Student: A tryptophan on a strand stands out in this site, with a helix nearby. The target is a DUF4189 domain-containing protein from an unclassified Shimia, and the binder is an antibody Fv.

Target sequence: MRFIKPMLGLILLVQASASRAGDCGYEACWGAVAIGPNGAWGYSHSQQSESEARLSVRSACEDDCNVIETFYNACGVLAEASNGGWGFGTADTTARAAETALEYCDGYGSNCEVRVWVCSK

Starting binder: VH: QVQLQESGPGLVKPSETLSLTCSISGVSISSNSWSWIRQSPGKGLEWIGYIRYGGYTEYNPSLKSRLTISVDTSKNQFSLKITSVTAADTAVYYCASLEDSLFFSFAYWGQGTPVTVSS VL: EIVLTQSPATLSVSPGGRASLSCRASQSSSYFLSWYQQKPGQAPRLVIYGASRRATDISPRFSGSRSGTDFNLTISRMQSGDFAVYFCQQLEDDTITFGQGTKLEIK

Structure prediction before any mutation:
């Protein structure tokens, strides 16, 4: 169920009963996964924003990653083929995210394997 | 070439804290994910928890309130603490590598260390 | 909650015979199932990962398969070193579960 729209004109809209925080304590718990051409990989999780998750994962990769994908309140997976093709998946569980990532990766290369994953909830 | 070795006391008193260390050689601890697994006649193989590059942890929900897994990168070691132990924690404890590229399987295992919880 | 149910609990096979071991996942299936061999006094050894891929240095006599939530390990032309306990293992919902094991013994 998507977030319920706040009712107009109520101060209690600050409490937004339909909103849910991730386990990290924010309404949206941002994460990122990244891979690079020389076997580099990294992940970040529990960030307040997409930009913080992206910055954190670039730092984890020591700037050697050229594929970065972000997500929130979910699990994210990057898979990579032997030819450098890749796929990204996001889902409620690592297993489903990995299936999606491998499916996309199989469309672009062979011998696809999971390279990096993280959950941010 | 990758080798893992468990170490720690083989006997722990009830209600105290079980502490184990896994020493890793042949690869940097920072480059992989690592797990604790235990085995007992009554429960078979039971996953305890894992820790990933960057300190991300996940724990078995049935044990989570009593567990801490941590890393010492300077020593290339990771550790397990279980508080408030009982006889149910008696087992052989393994450390193992958790391999994303092998579809979340355990490729390298330590030889195991028996731990008995007894007065 | 994920449960891996292995069957049979014990399987007796003559040397040179064929063994088929089953692992069933209790809910939403994933092909991230692994099989391990364990001999007395030893740590488990990875045999199959990703439901059907052989680990390094595992004989092609070992094969794994998946049909929905049902997973099988087949060992052909059983050799003395194949008699052991076999465990399946899966990652689901960010947690890891092992089956209870199947003991494969000489008949």
């Amino acid at each position: 169920m998507r977030f319920i729209k706040p009712m107009l004109g109520l101060i209690l809209l600050v409490q937004a009963s339909a909103s849910r925080a991730g386990d990290c304590g924010y309404e949206a718990c941002w994460g990122a996964v990244a891979i690079g051409p020389n076997g580099a990989w990294g992940y970040s999780h529990s960030q307040q924003s997409e930009s913080e998750a992206r910055l954190s994962v670039r730092s984890a990769c020591e700037d050697d990653c050229n594929v970065i994908e972000t997500f929130y309140n979910a699990c994210g997976v990057l898979a990579e083929a032997s030819n450098g093709g890749w796929g990204f998946g996001t889902a409620d569980t690592t297993a489903r995210a990995a299936e999606t990532a491998l499916e996309y990766c199989d469309g672009y290369g062979s011998n696809c394997e999971v390279r990096v994953w993280v959950c941010s909830k | 070439q990758v080798q893992l070795q468990e170490s720690g006391p083989g006997l722990v008193k009830p209600s105290e804290t079980l502490s184990l260390t896994c020493s890793i050689s042949g690869v940097s601890i920072s480059s992989n994910s690592w797990s604790w697994i235990r085995q007992s006649p009554g429960k078979g193989l039971e996953w305890i928890g894992y820790i990933r590059y960057g300190g991300y942890t996940e724990y078995n929900p049935s044990l989570k309130s009593r567990l801490t897994i941590s890393v010492d990168t300077s020593k290339n070691q990771f550790s397990l603490k279980i508080t408030s132990v009982t006889a149910a924690d008696t087992a052989v404890y393994y450390c193992a590598s958790l391999e994303d590229s092998l579809f979340f399987s355990f490729a390298y295992w330590g030889q195991g260390t028996p731990v008995t919880v007894s007065s | 909650e994920i449960v891996l149910t292995q069957s049979p609990a014990t399987l007796s096979v003559s040397p040179g015979g064929r063994a088929s071991l089953s692992c069933r996942a209790s809910q939403s299936s994933s092909y991230f199932l692994s099989w391990y061999q364990q001999k007395p006094g030893q740590a488990p050894r990875l045999v199959i990962y990703g439901a059907s891929r052989r680990a390094t240095d595992i004989s092609p006599r070992f094969s794994g398969s998946r049909s929905g939530t049902d997973f099988n390990l087949t060992i052909s032309r059983m050799q003395s070193g194949d008699f052991a306990v076999y465990f399946c293992q899966q990652l689901e919902d960010d947690t890891i579960t092992f089956g209870q094991g199947t003991k494969l013994e000489i008949k």

Tutor: That tryptophan is W117. Numbering runs sequentially along each chain; HC is the binder's heavy chain, LC its light chain, and residues with neither label are the target's. However believable, the structures and binding effects here are computed, not measured.

Student: The starting design is our reference. The first step changes F to L at HC position 104 and F to M at LC position 32.

Tutor: HC F104 rests against T94, V114 and W117, and LC F32 against A95, A98, E99 and L102. The modelled interaction gets weaker, with no reliable binding arrangement. Broad rings may cover this surface better than aliphatic chains, though either mutation could be responsible.

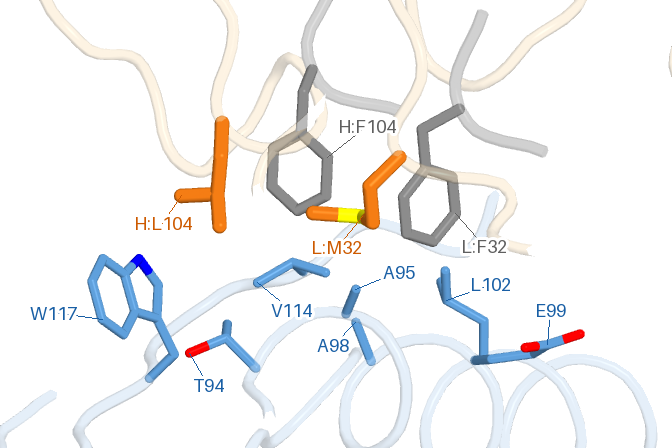
LC F32M and HC F104L near T94, L102 and W117, with old side chains gray, new ones orange and target residues blue. Dashes in these pictures mark polar contacts in a single prediction; the description keeps to bonds found in a majority of the models.

Student: What about D to N at LC position 93, with D to M at LC position 94?

Tutor: LC D93 grazes T93, while LC D94 touches C119 and hydrogen-bonds to T94 and its backbone. The variant scores far below the reference, and its placement is uncertain. Methionine cannot replace those hydrogen bonds, a likely cost, but both negative charges disappear together.

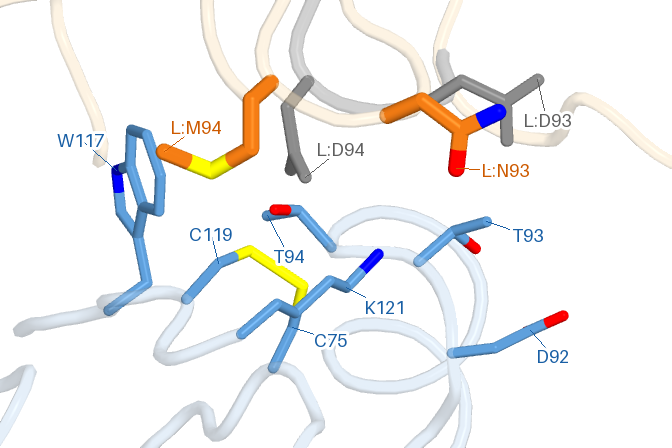
LC D94M and D93N near T93, T94, C119 and K121.

Student: And R to M at HC position 52, with Y to E at HC position 56?

Tutor: In CDR-H2, HC R52 contacts Y43 and W117, hydrogen-bonding to the latter's backbone; HC Y56 meets Y43, H45, W117 and V118. Predicted binding is about unchanged, so the reference stays. Methionine keeps W117, glutamate hydrogen-bonds to H45, and several other contacts vanish. Gains and losses may cancel.

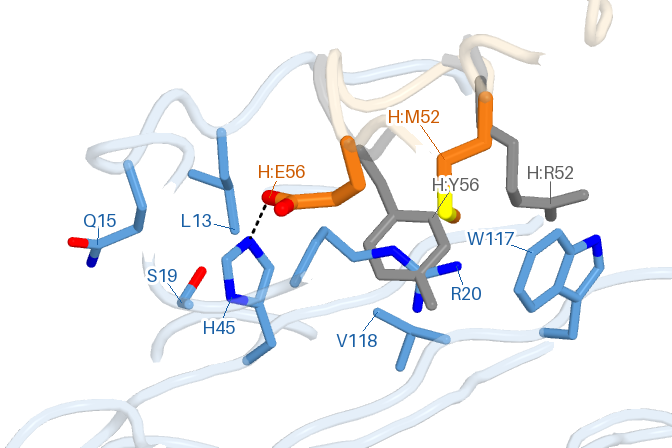
HC Y56E and R52M near H45, W117 and V118, with the old binder overlaid on the new pose.

Student: Suppose R to M at HC position 52 comes with T to S at LC position 95.

Tutor: The arginine again starts against Y43 and W117; LC T95 has no lasting target contact. This pair is predicted to strengthen binding and becomes the reference. HC M52 lies against W117 and V118, HC Y53 shifts its hydrogen bonding from Y43 to the W117 backbone, and HC Y56 reaches C119. Methionine plausibly suits this nonpolar patch, although the serine could help indirectly.

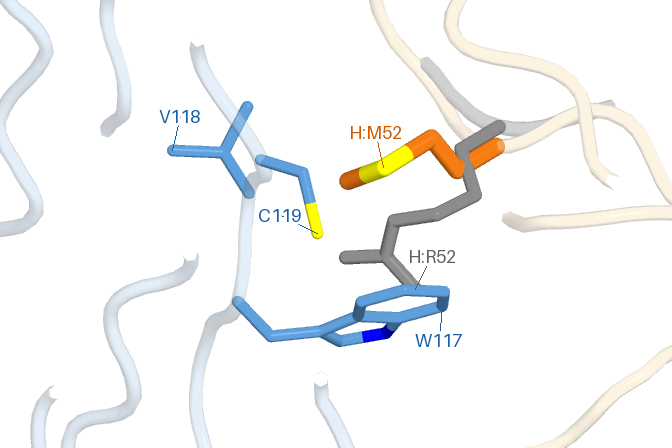
HC R52M near W117, V118 and C119, with the old binder overlaid on the new pose.

Student: Next is Y to L at HC position 53, with L to D at LC position 91.

Tutor: HC Y53 touches Y43 and W117, bonding to that tryptophan's backbone, and LC L91 touches A95. The design comes out far behind in the prediction, without a dependable pose. Burying a charge beside A95 could be costly, but leucine's share is unknown.

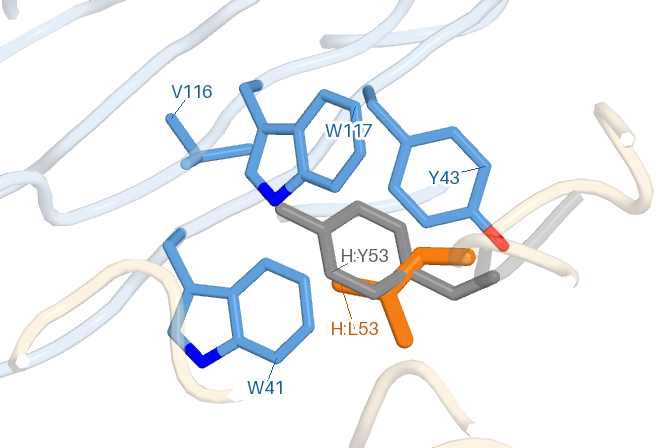
HC Y53L near W41, Y43 and W117, with the variant overlaid on the earlier pose.

Student: What does F to M at HC position 104 do alone?

Tutor: This CDR-H3 ring sits among T94, A98, V114 and W117. Replacing it is predicted to weaken binding greatly, and no trustworthy pose emerges. Given the earlier leucine variant too, I infer that being hydrophobic is insufficient here: a flat, rigid ring seems to fit between helix and strand.

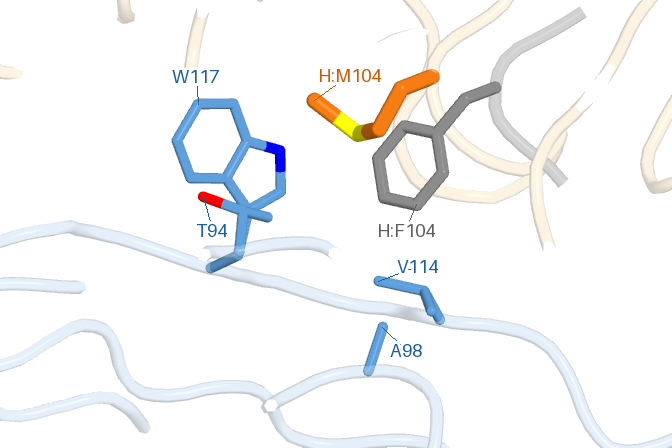
HC F104M near T94, A98, V114 and W117.

Student: How about Y to P at HC position 53, with I to L at LC position 96?

Tutor: The tyrosine contacts Y43 and W117; LC I96 has no steady partner on the target. The modelled interaction gets much stronger, and both mutations enter the reference. HC P53 meets W41, and the backbones of HC P53, G55 and Y56 hydrogen-bond to Y43. Proline may hold the loop in a suitable shape, though its effect is not separated from leucine's.

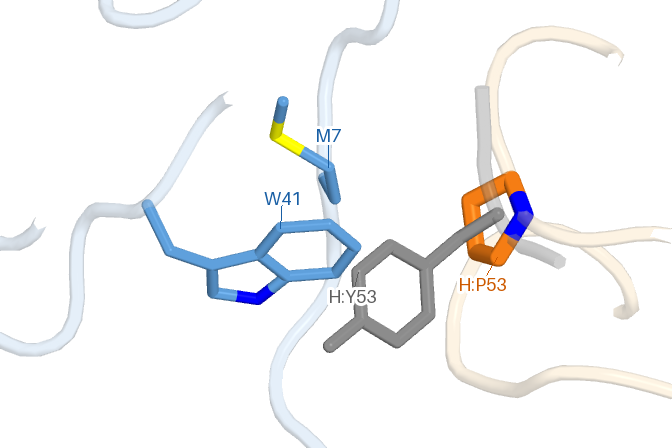
HC Y53P near M7 and W41, with the old binder overlaid on the new pose.

Student: Then L to V at LC position 91?

Tutor: LC L91 now nestles against T94 and A95. The variant is predicted to bind far worse. Valine only brushes A95, and LC D93 loses a backbone hydrogen bond to that residue. Branching close to the backbone might disturb CDR-L3.

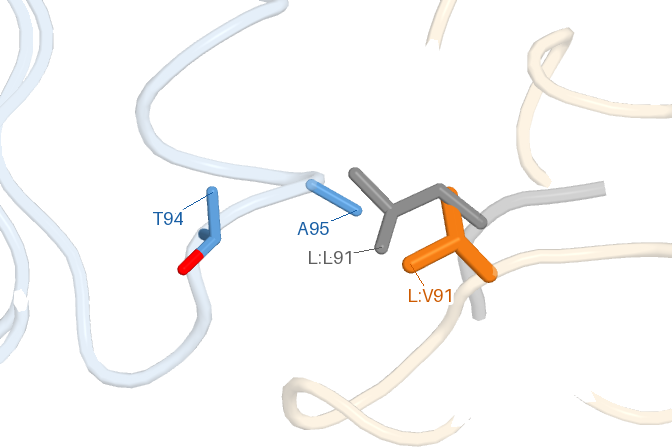
LC L91V near T94 and A95.

Student: And Y to F at LC position 31?

Tutor: In CDR-L1, this tyrosine touches L102 and hydrogen-bonds to D106. The mutation scores below the reference. Phenylalanine contacts E99 and L102 but cannot make that bond, suggesting that the hydroxyl is useful along this acidic helix.

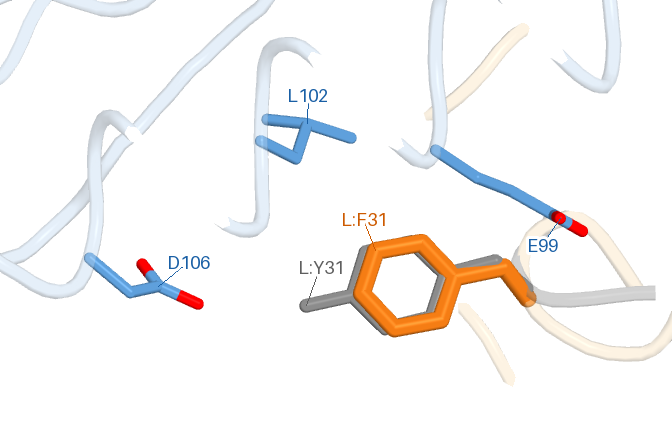
LC Y31F near E99, L102 and D106.

Student: What happens with L to W at HC position 98 and E to K at HC position 99?

Tutor: Neither original residue contacts the target consistently. The pair comes out behind in the prediction. The new tryptophan reaches W117 and the lysine finds no partner, while HC F103 leaves L102 for A98, V114 and W117, and HC S101 loses E113. Added bulk or the reversed charge may rearrange the loop unfavorably.

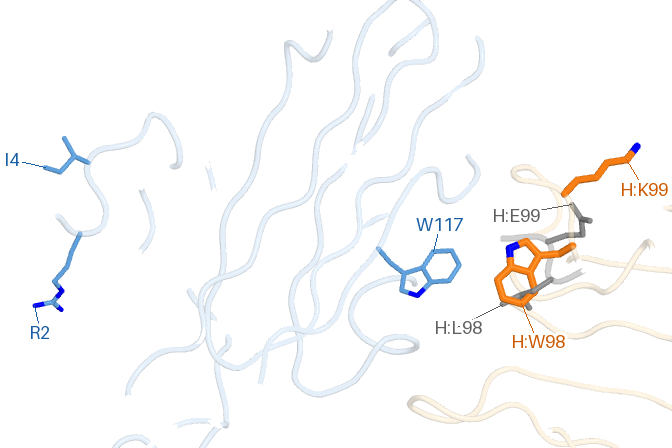
HC L98W and E99K near R2, I4 and W117.

Student: Now L to I at HC position 98, with D to F at LC position 94.

Tutor: HC L98 has no stable contact, whereas LC D94 touches T93, hydrogen-bonds to T94 and forms a salt bridge with K121. Predicted binding gets much weaker, leaving the pose unresolved. Phenylalanine, like methionine earlier, cannot supply those polar interactions. That implicates the aspartate, though neither step changes it alone.

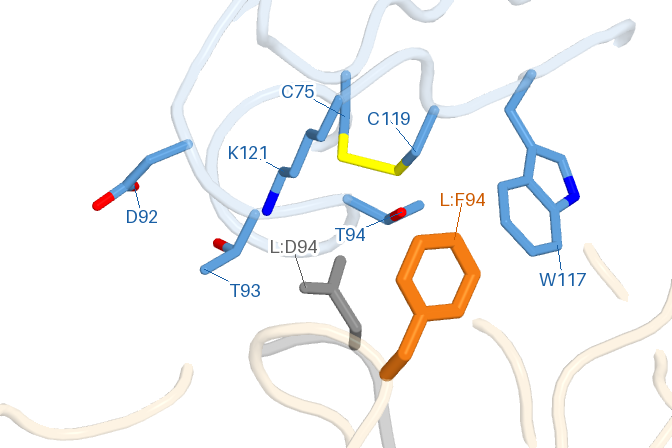
LC D94F near T93, T94 and K121.

Student: What if we change M to R at HC position 52 and L to I at LC position 96?

Tutor: HC M52 lies against Y43 and W117; LC L96 makes no regular contact. These reversions score far below the reference. Arginine regains its bond to the W117 backbone, but HC G55 and Y56 lose theirs to Y43. Proline alone apparently cannot sustain that network without the methionine, the leucine or both.

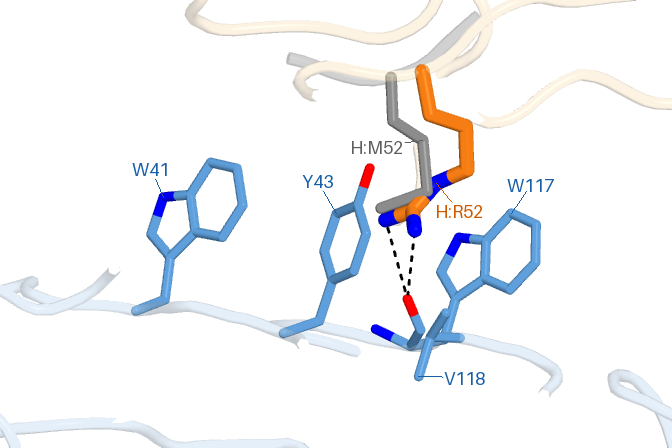
HC M52R near W41, Y43, W117 and V118.

Student: What about D to G at HC position 100?

Tutor: HC D100 presses against V114 and W117. The glycine variant is predicted to bind better and takes over as the reference. Glycine hardly contacts either, but HC S101 gains a backbone-to-backbone hydrogen bond with V114, and HC F104 reaches A98. Removing the side chain probably lets the loop settle against the strand.

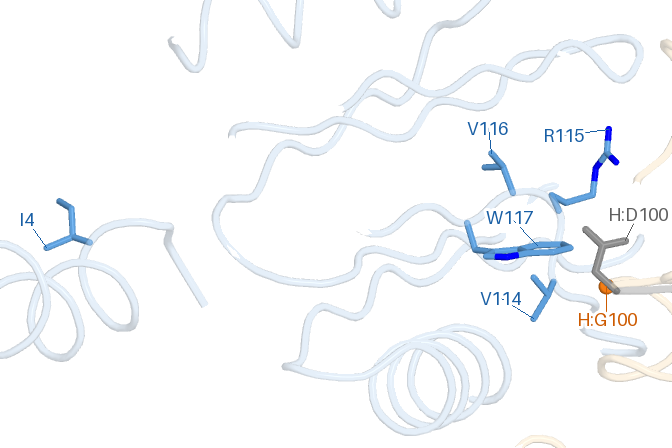
HC D100G near V114, R115, V116 and W117.

Student: Another step has P to G at HC position 53 and G to F at HC position 100.

Tutor: HC P53 touches W41 and bonds through its backbone to Y43; HC G100 skims V114 and W117. The modelled interaction gets far weaker. The new glycine loses W41, and although phenylalanine contacts V114 and W117, the HC S101 backbone bond disappears. A looser CDR-H2 and a crowded CDR-H3 could both contribute.

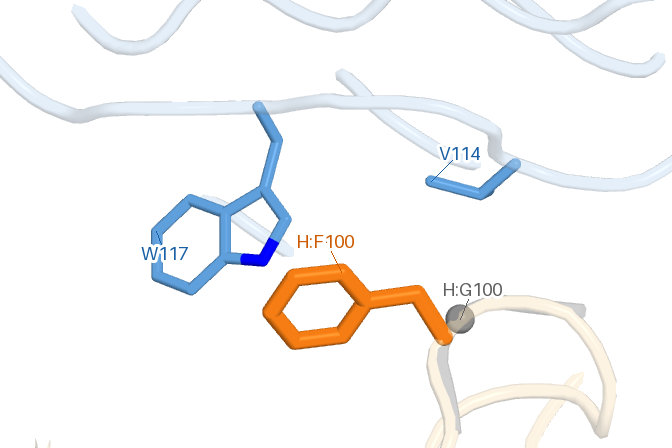
HC G100F near V114 and W117.

Student: And G to Y at HC position 100, with S to R at LC position 30?

Tutor: The glycine just brushes V114 and W117, as LC S30 does E99. Together the mutations are predicted to weaken binding. Tyrosine contacts both strand residues and hydrogen-bonds to W117, while arginine still only grazes E99. HC S101 loses its backbone bond and HC F104 loses A98, so bulk may again displace the loop.

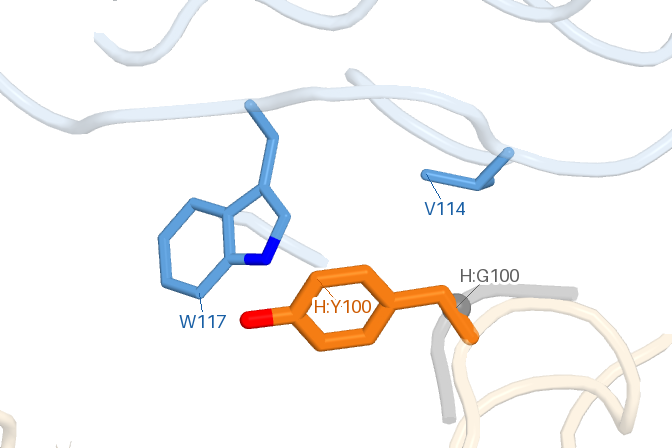
HC G100Y near V114 and W117.

Student: How does G to D at HC position 100 fare with S to T at HC position 101?

Tutor: Beside the lightly touching glycine, HC S101 contacts E113 and pairs with the V114 backbone. This variant comes out behind in the prediction. Aspartate returns to V114 and W117, and threonine keeps E113 but lacks the backbone bond. That fits the earlier preference for glycine, leaving threonine's own effect unclear.

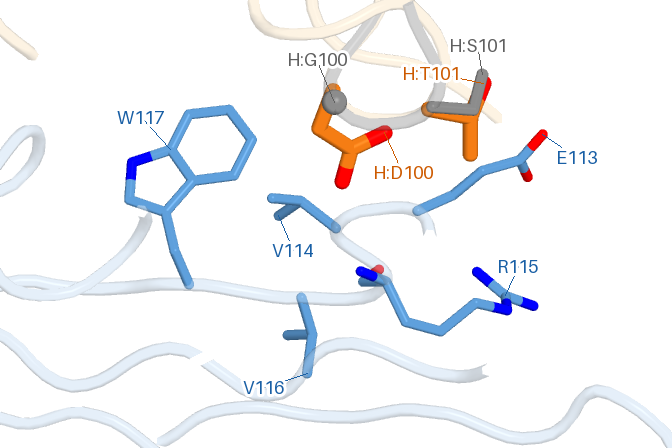
HC S101T and G100D near E113, V114 and W117.

Student: And L to S at LC position 91?

Tutor: The leucine sits against T94 and A95. Serine scores about level with the reference, which is retained. It scarcely reaches A95, HC S33 gains W117, and the HC S101 backbone bond goes, so that bond is apparently dispensable. Valine makes similarly little contact yet fares far worse in the prediction; the contacts do not explain the difference.

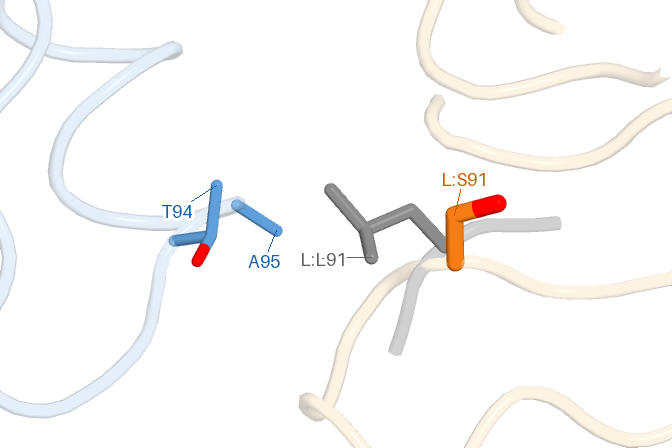
LC L91S near T94 and A95.

Student: Which design is best overall?

Tutor: The one carrying HC M52, P53 and G100 with LC S95 and L96. It is predicted to bind far better than the start, with a confidently modelled interface.

Its sequence is: VH: QVQLQESGPGLVKPSETLSLTCSISGVSISSNSWSWIRQSPGKGLEWIGYIMPGGYTEYNPSLKSRLTISVDTSKNQFSLKITSVTAADTAVYYCASLEGSLFFSFAYWGQGTPVTVSS VL: EIVLTQSPATLSVSPGGRASLSCRASQSSSYFLSWYQQKPGQAPRLVIYGASRRATDISPRFSGSRSGTDFNLTISRMQSGDFAVYFCQQLEDDSLTFGQGTKLEIK

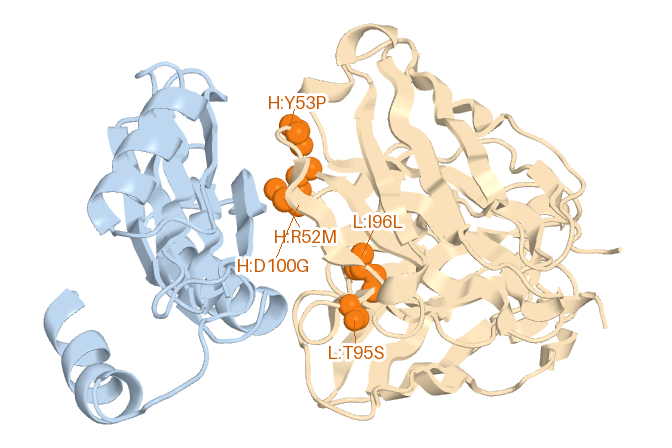
The whole final complex, with the target pale blue, the binder pale orange and side chains that differ from the start as orange spheres.

Student: So what does this target want from a binder?

Tutor: The predictions favor aromatic and nonpolar cover around W117 and the helix, bordered by polar contacts. The clearest case is phenylalanine at HC 104, between T94, A98, V114 and W117. LC F32 and Y31 line the helix around E99 and L102, with the tyrosine hydroxyl preferred. Aspartate at LC 94 appears to suit T94 and K121.

In CDR-H2, the predictions favor HC M52 and P53, alongside LC L96, with the loop backbone bonding to Y43 and HC Y56 covering H45, V118 and C119. At HC 100 they favor glycine, and at LC 91 leucine or serine.

They disfavor aliphatic replacements at HC 104 and valine at LC 91. On the less certain evidence of paired mutations, they also argue against hydrophobic residues at LC 94, a negative charge at LC 91, and bulky rings at HC 98 or 100, even when those rings add contact with W117.